Designing a minibinder against a DUF4087 domain-containing protein

A surface that mixes acidic side chains, exposed backbone and nonpolar groups poses an awkward chemical problem. A binder gains by covering the nonpolar parts, but must compensate any polar group that it takes out of water. The site considered here, on a DUF4087 domain-containing protein from Hyphomicrobiales, is such a surface. All structures and outcomes below are computed, so they are plausible estimates rather than measurements.

Target sequence: MKYRIATAVMTATLVVATSASAAENRCGWIENPTPANWWLQDADNTWTIMTQGDDAGEVEGMELISDLSEHDYVKTNGNYGYACACMSVETDGKDRITKILSFRQLKLARCRADKALKLPG

Starting binder, with 75 residues and three helices: SIEEKEKARLAEIKALLVKLHGLVQQAMNEGATEALEAKIVEVMAKTKILLMHNISAEGEELKKVYVVLEKMAFN

The two are predicted to dock like this:
């Protein structure tokens, strides 16, 4: 008996599981002004990624955030500061980023030109 | 406590840096296979995440070690 591998499996899995936590594309100021404190400030919200002493658990994909100081960024203290970025994320729908799926650091001019963004700080 | 969590995090960072150093040396000595590269990337990602949580001066010094090893891994 040869199996028709391409066949039946497709129907059940495709329908149900895919949209449980939809990714959101969010662009704005990625801020790391002090140790272990990270936010994304976009046009809609200031999204918490990490704060010192946070017991909420780790945000999946934190390692995708680039070393901001290796690219176009504003230095505030040592290698700390802020930059412009676009990210694909999952959120809690309220004020926290719970997962990072992608990260791209942009030129500062991109965020400075966006009138919907507040200045960092 | 925050102090106890930081001490444990620092210990884990140090252990991962020792492991990363060994993997990078192995890649330099033997050439990097796909399996070795994947392991290096995995250990680097874990170490980077812990360093991003760091609040201590000792951890700031350990970031410098990590940067050196990262550069060695990618030549």
């Amino acid at each position: 008996m040869k199996y028709r591998i391409a066949t039946a499996v497709m129907t059940a899995t495709l329908v149900v599981a895919t949209s449980a936590s939809a990714a959101e594309n969010r662009c704005g100021w990625i801020e790391n002004p002090t140790p272990a404190n990270w936010w994304l400030q976009d046009a809609d919200n200031t999204w918490t990624i990490m704060t010192q002493g946070d017991d909420a658990g780790e945000v999946e994909g934190m390692e995708l955030i680039s070393d901001l100081s290796e690219h176009d960024y504003v230095k505030t203290n040592g290698n700390y500061g802020y930059a412009c970025a676009c990210m694909s994320v999952e959120t809690d729908g309220k004020d926290r980023i719970t997962k990072i799926l992608s990260f791209r650091q942009l030129k500062l001019a991109r965020c400075r030109a966006d009138k919907a963004l507040k200045l960092p700080g | 406590s925050i102090e106890e969590k930081e001490k444990a995090r620092l210990a884990e960072i140090k252990a991962l840096l020792v492991k990363l150093h060994g993997l990078v040396q192995q890649a330099m000595n033997e050439g990097a296979t796909e399996a070795l590269e994947a392991k290096i990337v995995e250990v680097m990602a874990k170490t980077k995440i812990l360093l991003m949580h760091n609040i201590s001066a000792e951890g700031e010094e350990l970031k410098k070690v990590y940067v050196v090893l990262e550069k060695m891994a990618f030549n």

Each design is made from the current lead, the best design so far, and is compared with it. The starting binder is the first lead, and all changes are to the binder.

Design 1. K71R changes a helix 3 lysine that has no steady contact with the target. The design ranks higher and becomes the current lead. R71 forms a salt bridge with target E70, and binder H53 now lies against target D55 and A56, with a hydrogen bond to the D55 backbone. Arginine's longer reach and broad charged group may make the acid easier to engage.

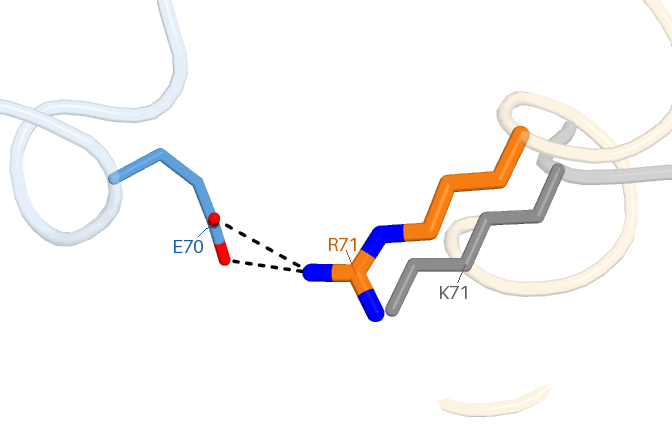
K71R near target E70, with the old side chain gray, the new one orange and target residues blue. The close-ups each come from a single predicted structure, whose polar contacts are dashed; the discussion ignores those that don't recur across predictions.

Design 2. R71V puts a short, nonpolar side chain in place of the arginine paired with target E70. Predicted binding is greatly reduced, and R71 stays. The binder can no longer be placed with confidence. Since the earlier lysine managed without a steady salt bridge, the loss of positive charge or valine's poor fit to helices may also matter.

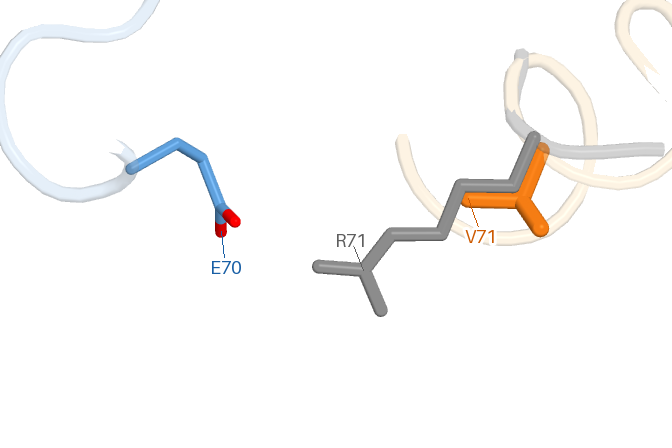
R71V laid onto the earlier design's pose, with target E70.

Design 3. E60L and R71A alter two helix 3 residues: E60 hydrogen-bonds to and rests against target Y80, while R71 pairs with target E70. The design ranks far lower and is dropped. No reliable binding arrangement emerges. Both changes remove polar interactions, and their costs cannot be separated.

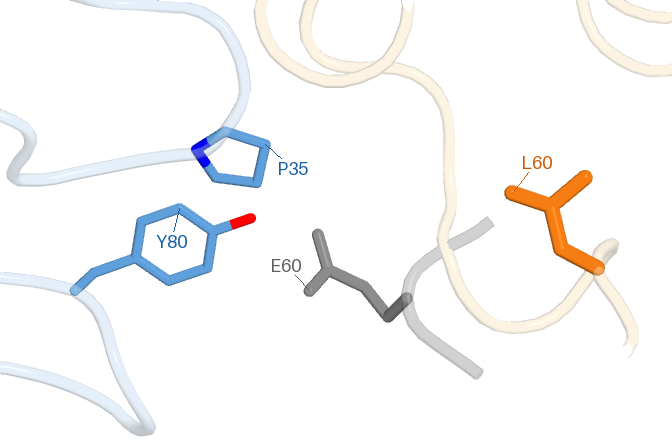
E60L laid onto the earlier design's pose, with target P35 and Y80.

Design 4. I49V and M52W both lie on helix 2, where I49 touches target E63 and M52 sits against target W38 and M62. Predicted binding is sharply reduced, so the lead stands. V49 still touches E63. W52 keeps both partners, reaches target S66 and D67, and hydrogen-bonds to the backbone of target M62 and I65, while binder H53 loses its packing against target D55. The bulky ring may disturb the neighboring fit despite its added contacts, although neither change is tested alone.

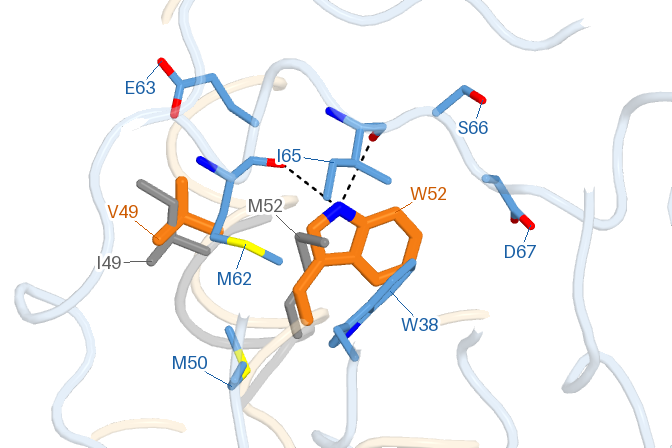
M52W and I49V with target W38, M50, M62, E63, I65, S66 and D67.

Design 5. M52R swaps the methionine lying against target W38 and M62 for arginine. This design ranks far below the current lead, which keeps M52. Its position on the target is uncertain. A charge is probably costly to bury against these nonpolar side chains, even with acids nearby.

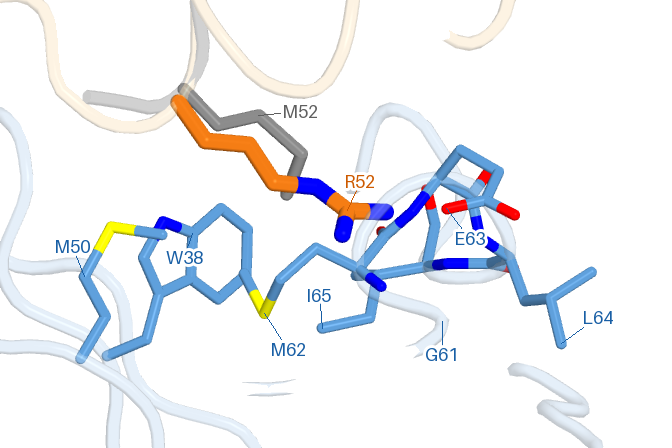
M52R laid onto the earlier design's pose, with target residues including W38, M50, M62 and I65.

Design 6. M52R is combined with E60Y, changing the residues that meet target W38 and M62 and target Y80, respectively. Predicted binding is again greatly reduced, and neither change is kept. The complex has no dependable structure. M52R alone is enough for such a drop, so this says little about tyrosine except that it brings no rescue.

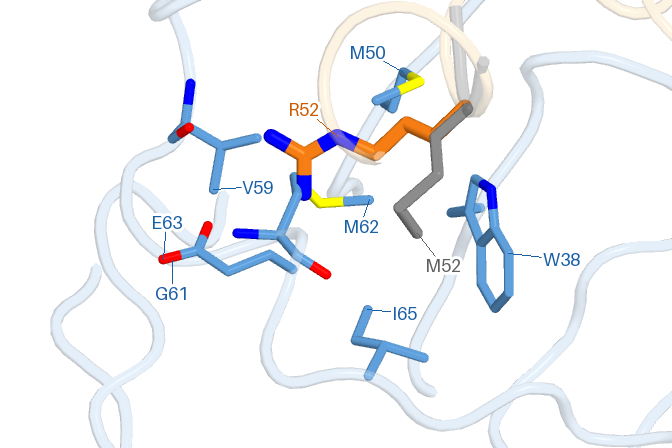
M52R in the double variant, laid onto the earlier design's pose, with target residues including W38, M62 and I65.

Design 7. I49V comes with H53Y. I49 touches target E63, while H53 lies against target M50, D54, D55 and A56 and hydrogen-bonds to the D55 backbone. Predicted binding is improved, and both changes enter the current lead. V49 touches target M62 as well as E63, and Y53 covers the same residues as histidine, without the hydrogen bond in this model. The larger ring may fit that surface better, but either change could supply the gain.

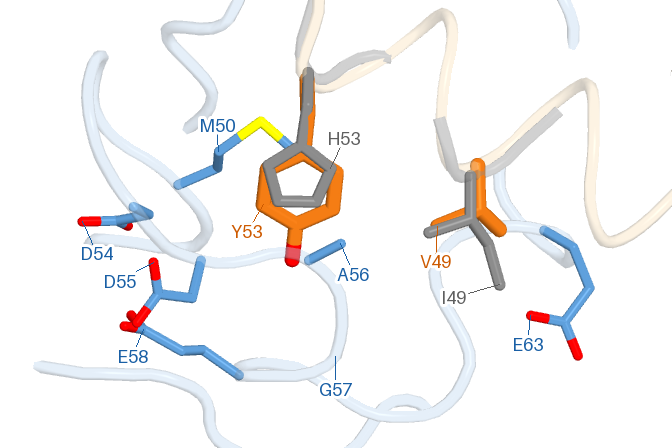
H53Y and I49V with target residues including M50, D54, D55, A56 and E63.

Design 8. V67K replaces a helix 3 valine that lacks a steady target partner. The design ranks higher and takes over as the current lead. K67 forms salt bridges with target D67 and E70. A long, positive side chain seems to suit an acidic pair that valine can neither reach nor complement.

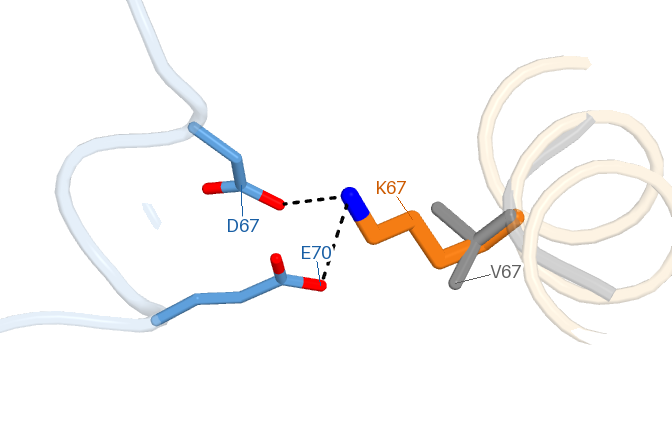
V67K with target D67 and E70, the old binder laid onto the new pose.

Design 9. M72Q changes a helix 3 methionine that only grazes target M1. Predicted binding is essentially unchanged, and the lead keeps M72. Q72 makes no lasting contact, suggesting that this position contributes little to the interface.

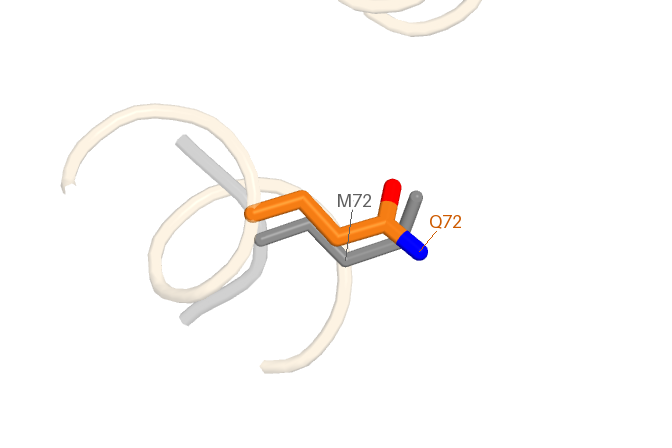
M72Q, with no target residue close enough to be drawn.

Design 10. K63F places an aromatic ring where a helix 3 lysine hydrogen-bonds to target Y80. It ranks lower and is set aside. F63 finds no steady partner, and binder V49 loses touch with target M62. The likely cost is the hydrogen bond, which phenylalanine cannot make and does not replace with ring stacking.

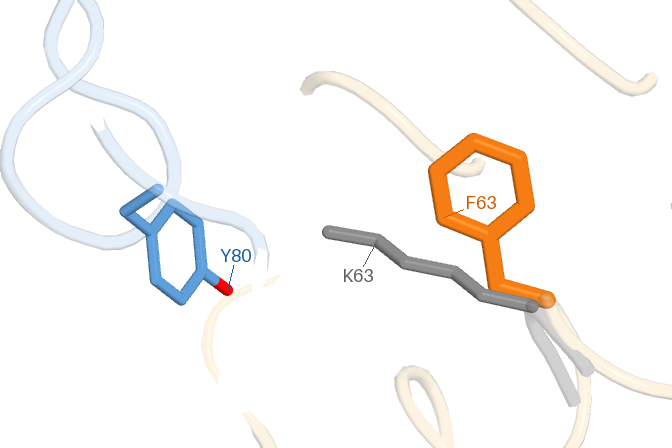
K63F beside target Y80.

Design 11. E60D shortens the glutamate that rests against and hydrogen-bonds to target Y80. Predicted binding is reduced, so E60 remains. D60 scarcely reaches Y80, and binder K63 loses its own hydrogen bond to that residue. With the charge preserved, side-chain length appears to be what matters.

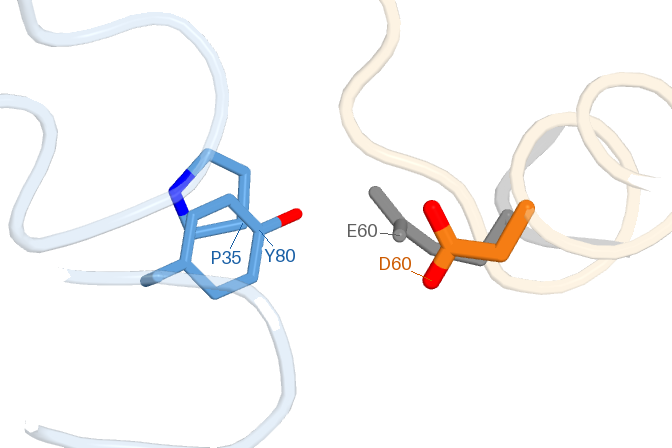
E60D with target P35 and Y80.

Design 12. A45K lengthens a helix 2 residue that sits against target E63. The design ranks about level with the current lead and is not adopted. K45 also lies against E63 but forms no salt bridge. Simply placing opposite charges close together is apparently not enough.

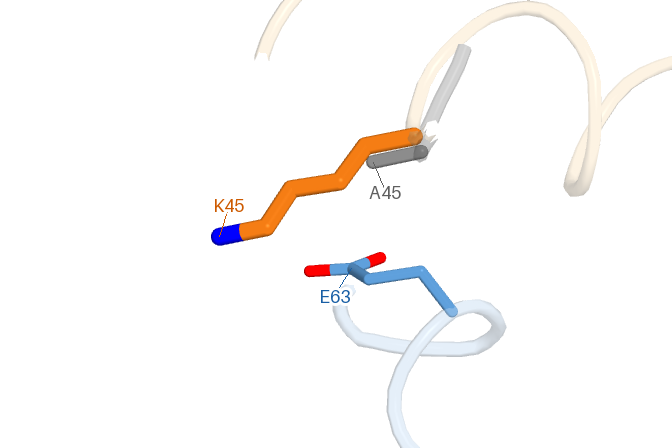
A45K beside target E63.

Design 13. Y53A removes the ring that covers target M50, D54, D55 and A56 and, in this model of the lead, hydrogen-bonds to the D55 backbone. The design ranks lower, and Y53 stays. A53 reaches only M50. This supports a role for a large side chain along the target loop, though it does not settle which change helps in design 7.

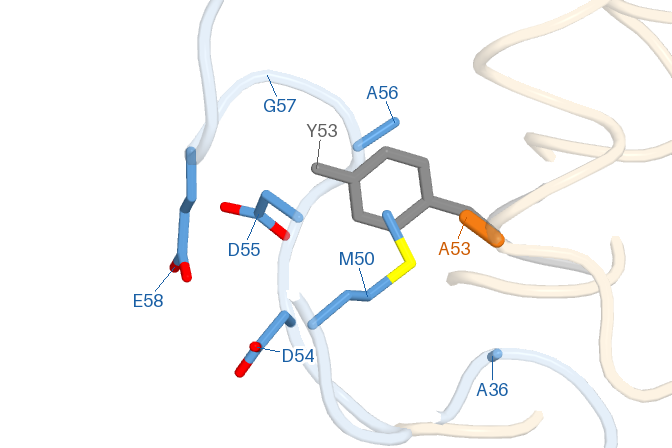
Y53A with target residues including M50, D54, D55 and A56.

Design 14. F74K replaces a phenylalanine at the end of helix 3 that rests on target I5. Predicted binding is reduced by a wide margin, and the change is discarded. K74 has no steady contact. The ring probably provides a nonpolar cover for I5 that a charged, flexible side chain cannot.

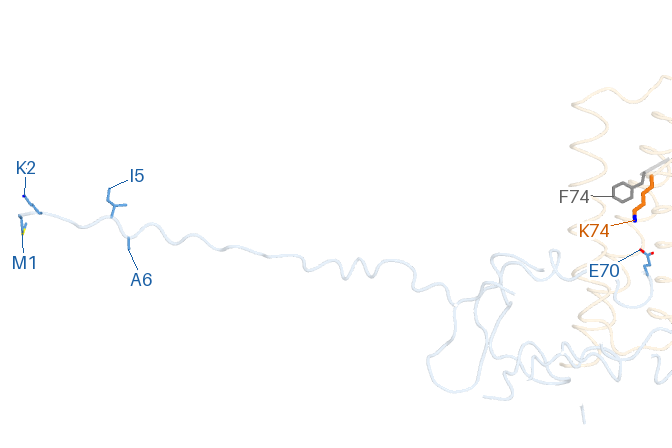
F74K with target M1, K2, I5, A6 and E70.

Design 15. E37F changes a helix 2 glutamate that just brushes target R4. The ranking hardly moves, and the lead retains E37. F37 does not settle against the target, so neither the acid nor the ring seems to contribute much here.

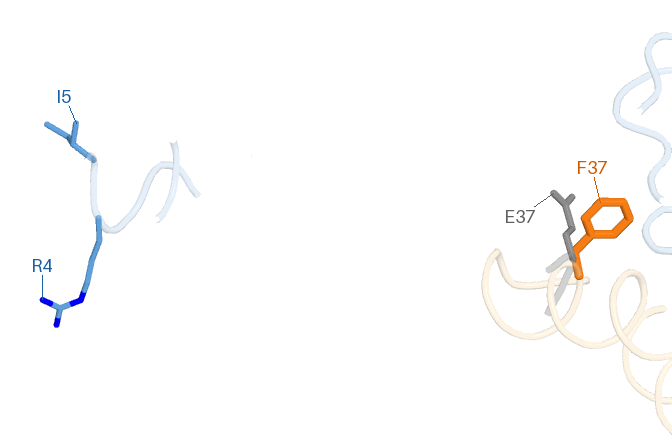
E37F with target R4 and I5.

Design 16. K48A trims a helix 2 lysine that lies along target E63 and hydrogen-bonds to the backbone of target E63 and I65. The design ranks far lower, leaving the lead as it is. A48 has no stable contact and the binder shifts, separating binder A45 from target E63 and breaking the bond from binder K63 to target Y80. These wider losses suggest that K48 holds the interface in register.

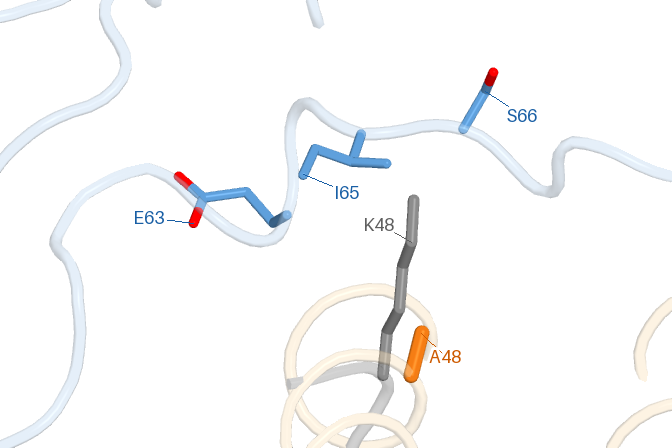
K48A with target E63, I65 and S66.

Design 17. N75Q extends the binder's last residue, which has only a glancing contact with target M1. Predicted binding is about the same, and N75 is retained. Q75 has no regular partner, as might be expected at a loose chain end.

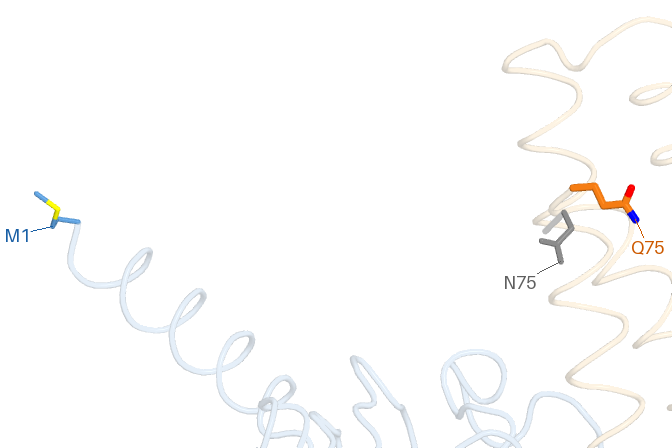
N75Q near target M1.

Design 18. K67Y substitutes tyrosine for the lysine bridging target D67 and E70. The result ranks lower, so K67 stays. Y67 rests against target D67, but both salt bridges are gone. Taken with the earlier valine, this points to a preference for positive charge over nonpolar or aromatic bulk.

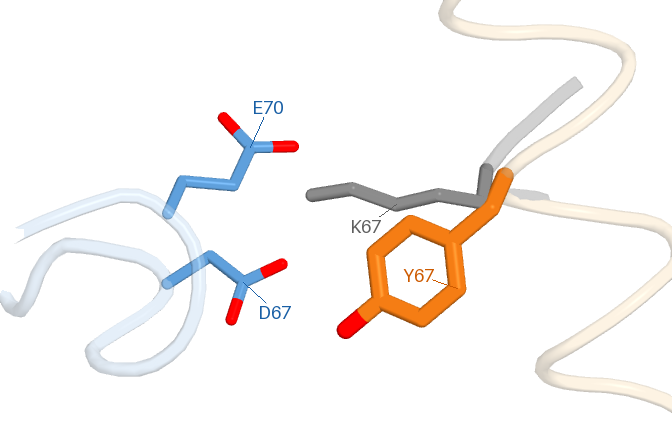
K67Y with target D67 and E70.

Design 19. K48R exchanges one positive side chain for another, at the lysine that lies along target E63 and bonds to the backbone of target E63 and I65. Predicted binding is reduced, and K48 is kept. R48 preserves the backbone hydrogen bonds but loses the packing against E63, while binder Y53 parts from target D54. Arginine's larger head probably fits less neatly, though it costs less than alanine, which loses the bonds as well.

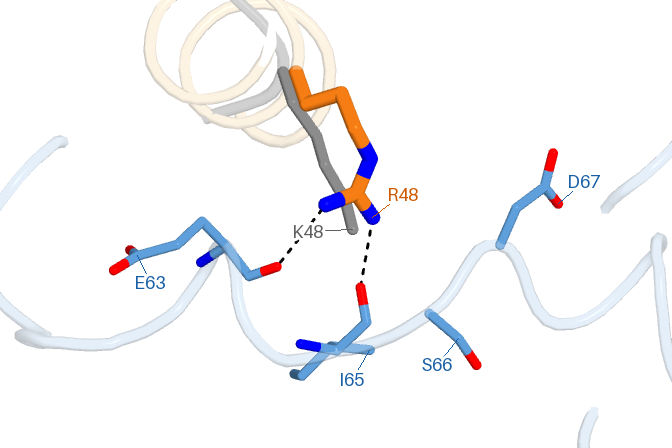
K48R with target E63, I65, S66 and D67.

The best design overall is design 8, which carries I49V, H53Y, V67K and K71R. It ranks far higher than the start, and its interface is predicted with confidence.

Final sequence: SIEEKEKARLAEIKALLVKLHGLVQQAMNEGATEALEAKIVEVMAKTKVLLMYNISAEGEELKKVYKVLERMAFN

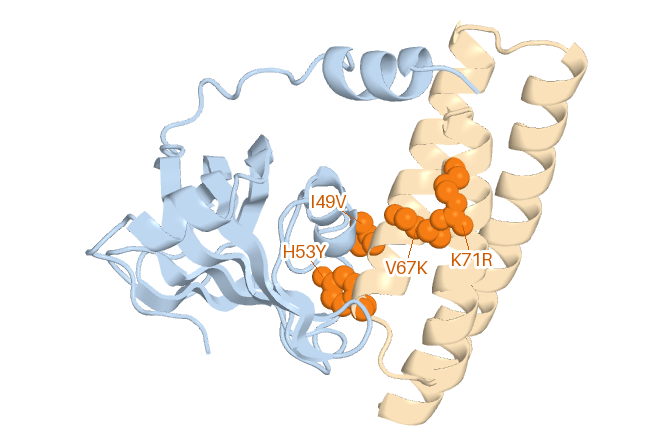
The whole final complex, with the target pale blue, the binder pale orange and side chains that differ from the start as orange spheres.

On binder helix 2, the predictions favor a close fit. Lysine at 48 ties down the backbone of target E63 and I65, and a flexible, nonpolar methionine at 52 lies against target W38, M62 and I65. A large ring at 53 covers target M50 and the loop from D54 to A56, with tyrosine at 53 and valine at 49 favored as a pair.

On helix 3, they favor glutamate at 60 and lysine at 63 to hydrogen-bond to target Y80, phenylalanine at 74 against target I5, and lysine at 67 for target D67 and E70. Arginine is preferred at 71, although its salt bridge is not among the final model's steady contacts. That model also pairs binder K5 with target D55, rests binder I55 on target Q52, and leaves binder E70 near the like-charged target E70, but no design tests these positions.

The predictions argue against putting charge on the nonpolar contacts at binder positions 52 and 74, shortening the side chains at 48, 53 or 60, and giving up the positive residues at 63, 67 or 71. Extra bulk at 52 is also suspect, and even the conservative K48R carries a cost. The changes tried at 37, 45, 72 and 75 make little difference to predicted binding.